# Substitutions in a minibinder against a putative HxlR family regulator

The binder covered a surface formed by two neighbouring patches on its target, a putative HxlR family transcriptional regulator from Actinomycetes. One patch joined a loop to nearby helices bearing glutamate and arginines. The other ran along an acidic and polar helix face. All structures and outcomes here came from computational prediction, and none was measured.

Target sequence: MTSTDSPSCAAQTPDPNADVVDPTLEADVFARGCNSRAALQNATGRWGALALAALNEGPYRFSALRRRVDGVSERMLSQTLQTLERDGLVHREVLETIPPKVEYSLTELGADVAAKITALIELLESQVPKIVASQASYDARNQLNLSES

Starting binder, 74 residues: PPPLTPEEMQLDPDDPPENRRLRLANRIARVERQLARIRAEGGDPAFYRALQRRLERLRRLYRREVAAARRRAQ

Backbone model:
Amino acid sequence: MTSTDSPSCAAQTPDPNADVVDPTLEADVFARGCNSRAALQNATGRWGALALAALNEGPYRFSALRRRVDGVSERMLSQTLQTLERDGLVHREVLETIPPKVEYSLTELGADVAAKITALIELLESQVPKIVASQASYDARNQLNLSES
Amino acid sequence: PPPLTPEEMQLDPDDPPENRRLRLANRIARVERQLARIRAEGGDPAFYRALQRRLERLRRLYRREVAAARRRAQ
């Protein structure tokens, strides 16, 4: 008897190693080249996290989303949304072609991710006094060290 | 006219009104949940008061959006 049938490849005989999976489906964020690591980087990047948190409020037109995400350039937001769409977290819908009207929203997976990002943001916002105090203490120590150099 | 609140400065008037109302309702619900959490678990009093002020601003804006929608429907 052989372990010849891989569950991930219904038509395939199982590999003797039994645990060999399609590398594109590897789910270890600590492994370089893992798709879950790339998705994490895209979702938690500077503009990705803010875009997802904003879209967690509801659908946005591009200009409205750019205003909501203060400080993002048109180019960076466009690239961010394209990346998140490619990862299956953001849905882009063309509502009209003349004039062009495009709406962005979360997919079902995107909503699950955005909920976790929103929870992180809420925690950080609640701790701003502690964060500011820590920054001030750090800066005071490093300013003194730099002055003595 | 009075200066725009931070929430008003983030609005896009070209945005569909129904999307604006939906997003405002969801932002209000989130702030309400944050306030309820602080009441139950404790938290910084200044942050709690800042959230209360944010909630009042969001509710005021939401009511304006609802009133505008009713006028358009008449």

The binder's N-terminal loop lay near target R61, A64, R67 and R68. Its first helix crossed target E57–Y60 and continued to E122, while its second reached E125 and S126. Each mutant was compared with the parent sequence, meaning the best design up to that point.

## 1. Q10E/Q34I

For Q10E/Q34I, predicted binding was better than for the starting parent sequence. In the binder's loop, E10 replaced a hydrogen bond to target R68 with a salt bridge. In the first helix, Q34 had rested against target E122, whereas I34 also reached E125 and S126, plausibly covering their nonpolar carbons. Binder R33 gained a salt bridge to target E122 as R30 lost one. Either substitution could have helped, and both were carried forward.

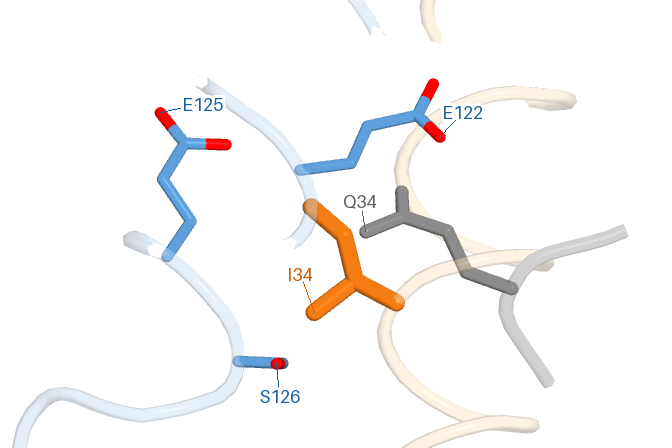
Q34I beside target E122, E125 and S126, with the old side chain gray, the new one orange and target residues blue. Each close-up shows one of several predicted models, with close polar atoms joined by dashes; the text follows the consensus of the predictions, so the two can differ.

## 2. R30K/I34W

Carrying R30K/I34W, the binder was expected to attach less firmly. R30 had lain against target E122, which K30 only grazed. W34 kept E122 but lost target E125 and S126, and binder R33 lost its salt bridge. The broad ring may have fitted this helix face poorly, although the lysine could also have contributed.

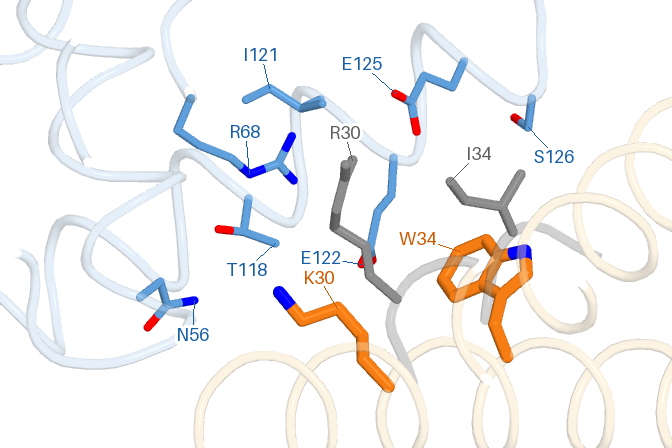
R30K/I34W near target R68, E122, E125 and S126.

## 3. N19P/R30K

In silico, the N19P/R30K mutant's affinity fell far below the parent's. No reliable binding arrangement emerged. N19 had touched target P59 and hydrogen-bonded to E103. Proline cannot donate that bond and can disturb a helix, making it the likelier cause, since R30K had done less harm in mutant 2.

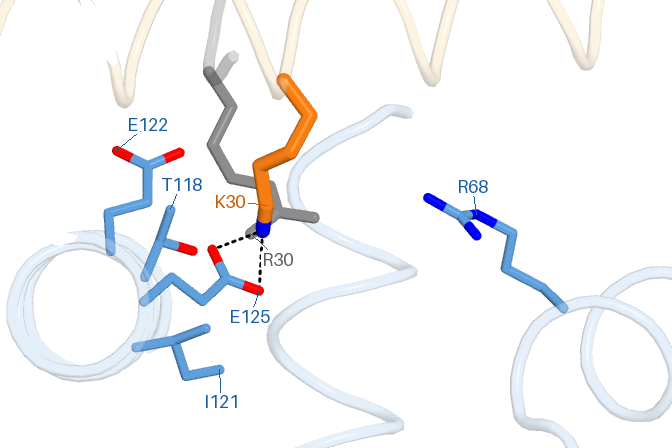
R30K near target R68, E122 and E125.

## 4. R37M/D44A

R37M/D44A was logged as worse than the parent in predicted binding. On the first helix, M37 kept the arginine's contact with target S126 but exchanged L123 for E122. In the following loop, A44 settled against target P129, which D44 had hardly reached. These contacts did not clearly explain the decline.

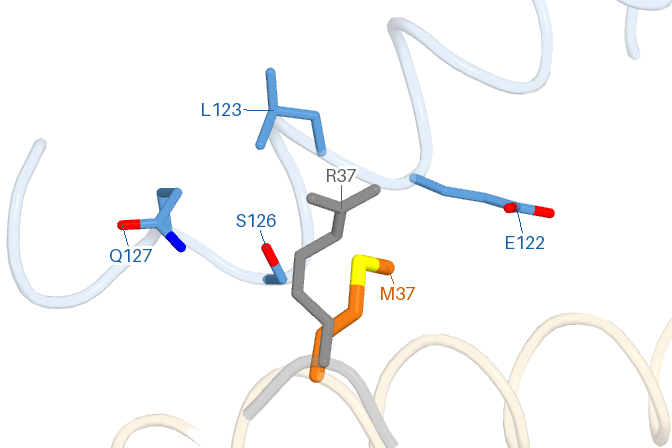
R37M beside target E122, L123, S126 and Q127.

## 5. I34L/I38K

With I34L/I38K, the modelled attachment was less firm. L34 retained target E125 and S126 but lost E122. K38 stayed against target S126 and added a hydrogen bond to its backbone. However, binder R37 left target L123, and binder E41 lost its hydrogen bond to target Q127. The new bond apparently did not offset the looser fit along this helix.

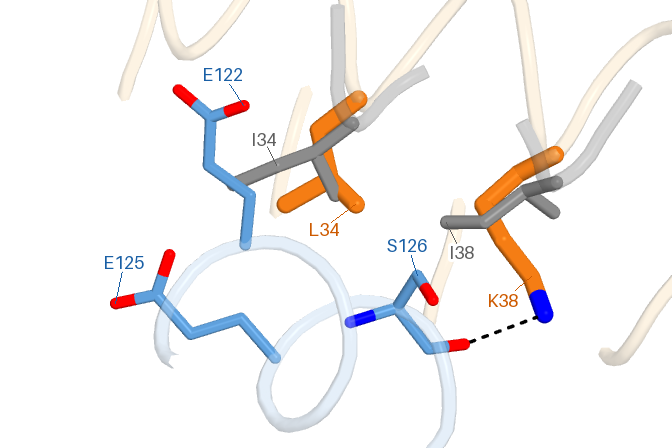
I34L/I38K facing target E122, E125 and S126.

## 6. E10K/P16E/R23L

The computed affinity of E10K/P16E/R23L dropped sharply, and the binder could not be placed with confidence. E10K put a positive charge where a salt bridge to target R68 had been. P16E removed a ring lying against target R61. R23L removed a side chain that had stretched across target E57, G58 and Y60 and hydrogen-bonded to the P59 backbone. Any of these could have mattered.

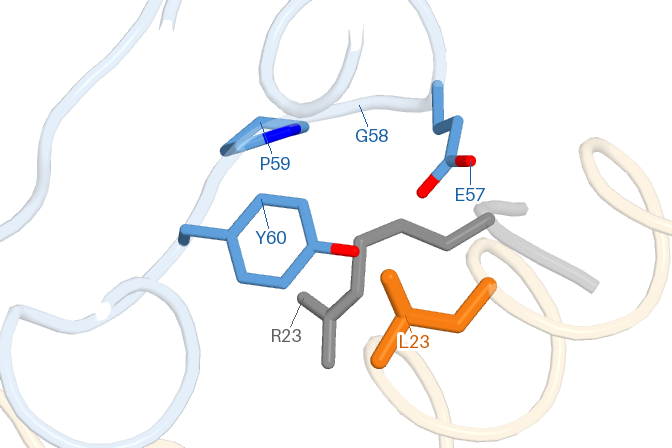
R23L laid onto the parent's pose, beside target E57, G58, P59 and Y60.

## 7. R30K/R33G/E41A

For R30K/R33G/E41A, the prediction was worse than for the parent. K30 stayed on target E122 and formed a salt bridge to E125. G33 gave up the arginine's salt bridge to target E122, and A41 gave up the hydrogen bond to target Q127. Those losses, perhaps with glycine's tendency to loosen a helix, probably outweighed the gain.

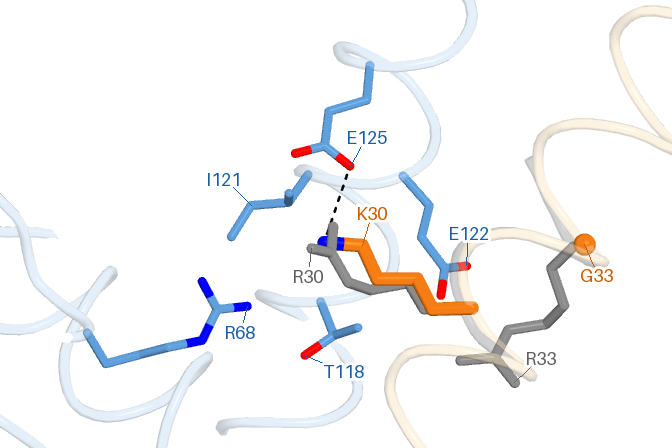
R30K/R33G near target E122 and E125.

## 8. M9R/R23G/F47Y

Carrying M9R/R23G/F47Y, the binder was predicted to hold far less firmly. Position 9 remained marginal, brushing target R68 instead of R67. On the second helix, Y47 kept target V128 and P129 and added a hydrogen bond to the E125 backbone. G23 lost the arginine's grip on the target loop and only skimmed E57, which seemed the most likely source of the damage.

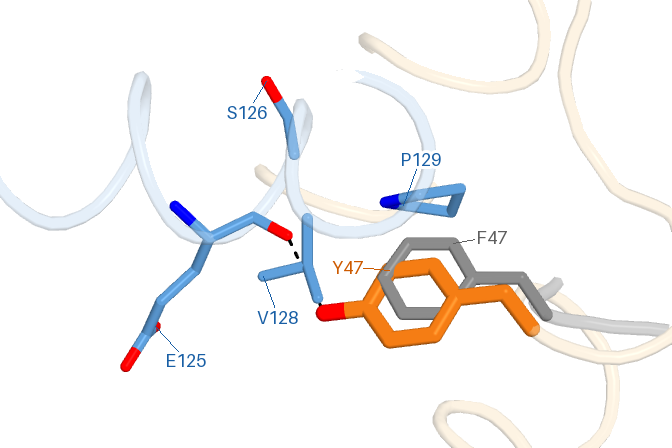
F47Y beside target E125, S126, V128 and P129.

## 9. R23F/R27T

In silico, R23F/R27T showed a large decline in affinity and yielded no dependable pose. Phenylalanine offered bulk but could not reproduce R23's hydrogen bond to the target P59 backbone. Threonine was much shorter than R27, which had spanned target E57 and R68. The pair also removed positive charge near E57, a possible further cost.

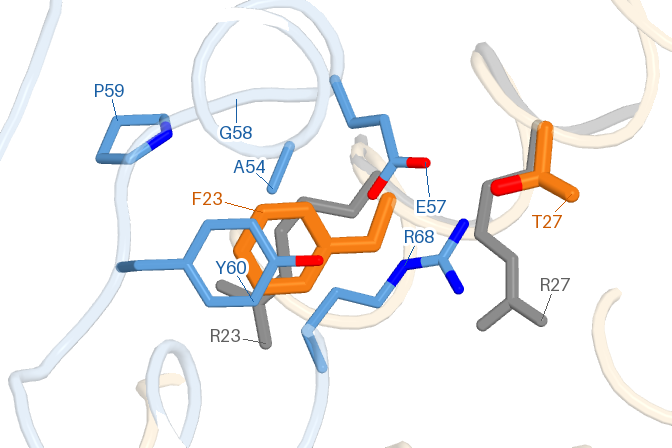
R23F/R27T laid onto the parent's pose, near target E57, P59, Y60 and R68.

## 10. P16I/R23A/F47M

P16I/R23A/F47M came out far worse than the parent in predicted binding, with its placement uncertain. It altered the proline against target R61 and the aromatic ring against target V128 and P129. It also left position 23 too short to span the target loop. Repeated large declines on replacing R23 pointed to that position, though it was never changed alone.

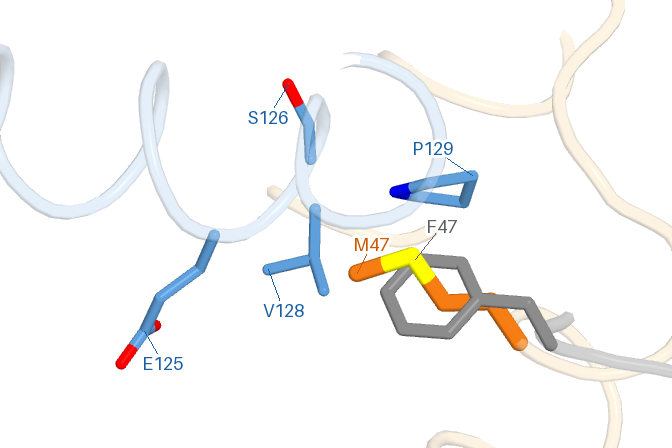
F47M near target S126, V128 and P129.

## 11. N26E/I38L

With N26E/I38L, the binder was expected to attach more weakly. N26 had hydrogen-bonded to the backbone of target E57. E26 remained in contact but lost that bond and placed a negative charge beside another. L38 still touched target S126, although neighbouring binder R37 lost target L123. The missing hydrogen bond was a plausible cause.

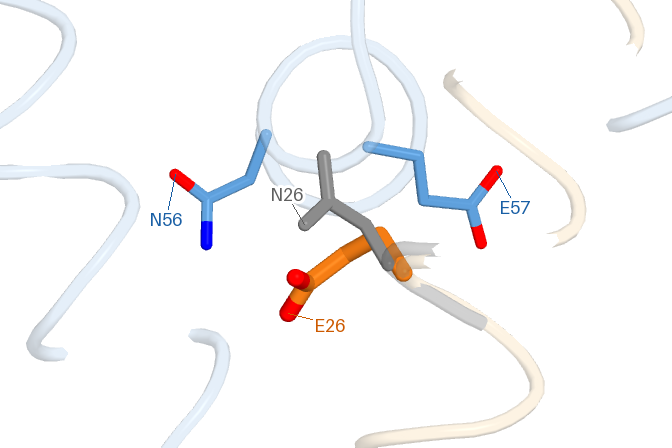
N26E beside target N56 and E57.

## 12. P16V/N19V/E41F

The modelled affinity of P16V/N19V/E41F declined steeply, and no trustworthy complex was obtained. Neither V19 nor F41 could make the side-chain hydrogen bonds their predecessors had formed with target E103 and Q127, respectively. V16 replaced the proline against target R61 and may have changed the loop's shape. Their separate effects were unresolved.

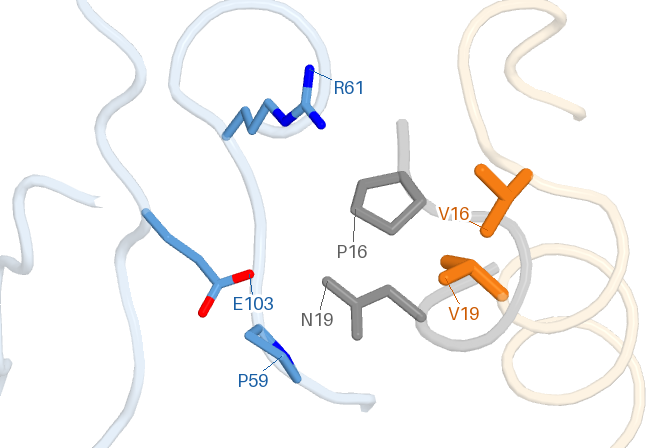
P16V/N19V near target P59, R61 and E103.

## 13. N19W/R23K

For N19W/R23K, predicted binding was better than for the parent. W19 lost the hydrogen bond to target E103 but spread across P59, Y60, R61 and E103, suggesting that a broad ring could compensate for that bond. K23 preserved the arginine's contacts, including the bond to the target P59 backbone. Binder R27 gained a salt bridge to target E57 and a hydrogen bond to Y60, while binder D14 paired with target R67. Both substitutions were carried forward.

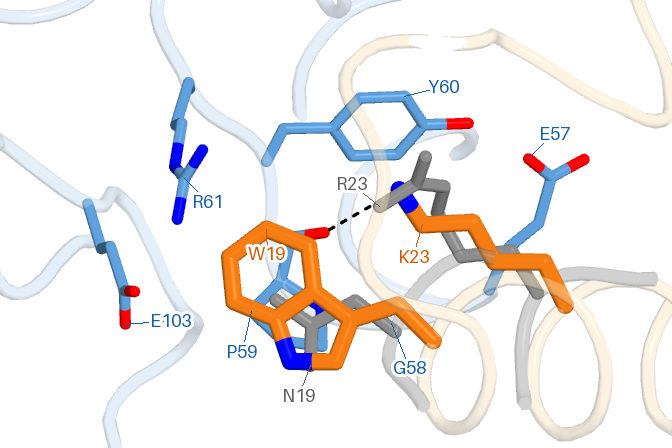
N19W/R23K against target E57, G58, P59, Y60, R61 and E103.

## 14. R30K/Q52E

Carrying R30K/Q52E, the binder was predicted to attach about as firmly as the new parent. Like R30, K30 touched target E122 and formed a salt bridge to E125, but it avoided the close approach to positively charged target R68. Position 52, on the second helix, made no lasting contact with either side chain. Lysine appeared tolerable at 30, and the parent was retained.

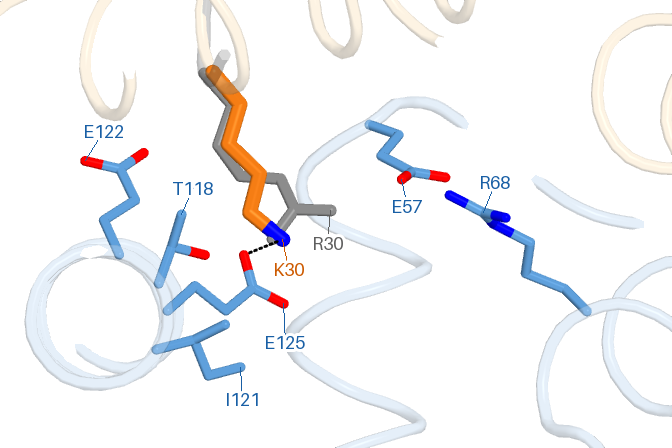
R30K near target R68, E122 and E125.

## 15. R37L/E41D

In silico, the R37L/E41D mutant's affinity was on par with the parent's. L37 kept target S126 and shifted from L123 to E122. D41 traded a hydrogen bond to target Q127 for a salt bridge to K130. This end of the helix seemed to accept alternative contacts, and neither substitution was kept.

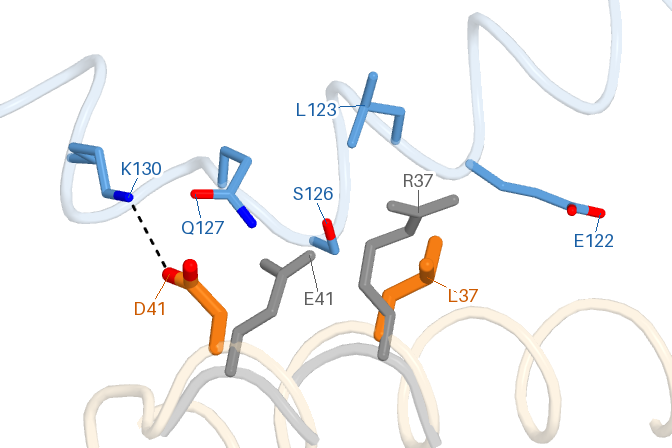
R37L/E41D near target E122, L123, S126, Q127 and K130.

## 16. L22V/N26M

L22V/N26M was logged as worse in predicted binding. L22 had only skirted target E57–P59, and V22 barely reached E57. M26 touched target E57 without the asparagine's hydrogen bond to its backbone, and binder W19 lost target Y60 and R61. Together with mutant 11, this suggested that position 26 benefited from a hydrogen-bond donor.

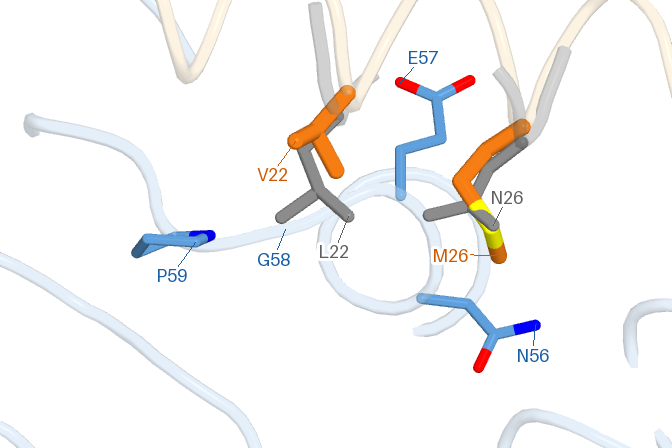
L22V/N26M beside target E57, G58 and P59.

## 17. K23E/R30K

With K23E/R30K, the expected attachment was far weaker, and the binder's position became uncertain. Because R30K had been tolerated in mutant 14, K23E was the probable cause. Glutamate could not donate the hydrogen bond to the target P59 backbone, and its charge would be expected to repel target E57.

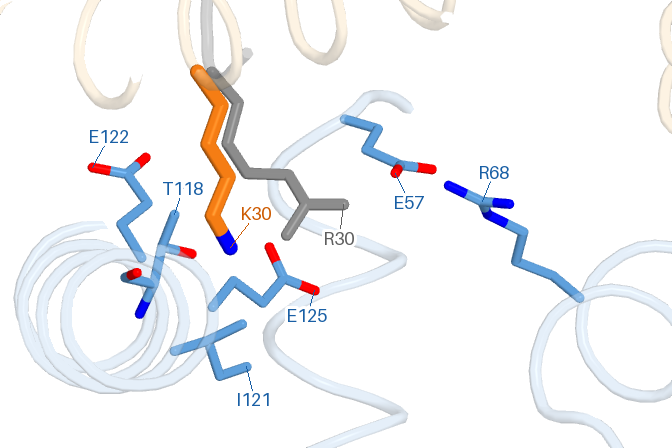
R30K laid onto the parent's pose, near target R68, E122 and E125.

## 18. E8Y/F47W/Q52E

The computed affinity of E8Y/F47W/Q52E improved over the parent's. E8 had made no stable contact, whereas Y8 lay against target R68 and D70 and hydrogen-bonded to R68 through its own backbone. Binder E7 also reached target R67, although D14 lost its salt bridge there and W19 left target R61. W47 covered target S126, V128 and P129 as phenylalanine had, and E52 remained without a steady partner. The added loop contacts offered the simplest explanation, but no substitution was isolated. All three were kept.

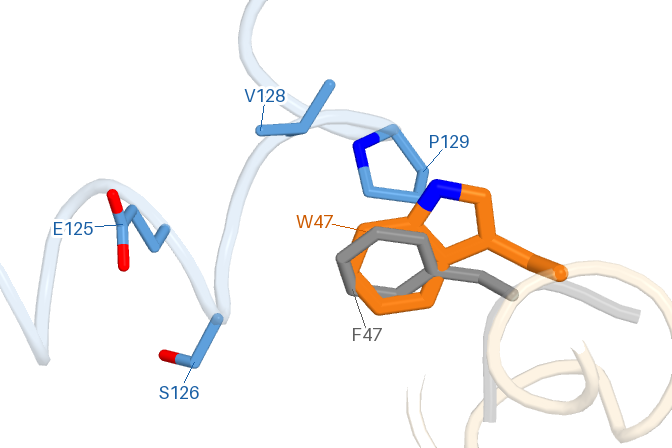
F47W beside target E125, S126, V128 and P129.

## Final design

Mutant 18 was the best overall, carrying E8Y/Q10E/N19W/R23K/Q34I/F47W/Q52E. Its predicted binding was far better than the starting binder's, and its interface was modelled with confidence.

Final sequence: PPPLTPEYMELDPDDPPEWRRLKLANRIARVERILARIRAEGGDPAWYRALERRLERLRRLYRREVAAARRRAQ

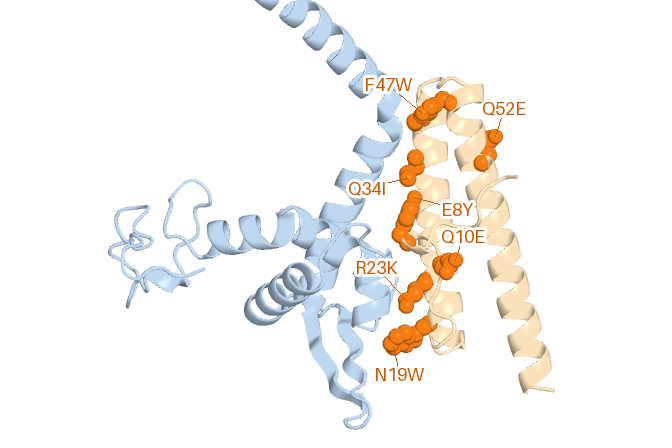
The whole final complex, with the target pale blue, the binder pale orange and side chains that differ from the start shown as orange spheres.

## What this target wants from a binder

At target E57–Y60, the predictions favored a long, positive hydrogen-bond donor at binder position 23, either lysine or arginine. Around it they favored tryptophan at 19 over the target loop, asparagine at 26 bonding to the E57 backbone, and arginine at 27 pairing with the E57 side chain.

Along target E122–P129, they favored positive residues at binder 30 and 33 for the glutamates, isoleucine at 34 and 38 for close packing, and an aromatic ring at 47. Positions 37 and 41 allowed some variation. Near target R67 and R68, the best design used D12 for a salt bridge and Y8 for added surface contact. E10 was retained but made no evident contact in the final model.

The predictions argued most strongly against acidic, tiny or nonpolar residues at binder 23. They also disfavored proline or valine at 19, loss of the donor at 26, glycine at 33, leucine or tryptophan at 34, and replacement of P16. Because every mutant combined substitutions, these preferences for individual positions remained inferences.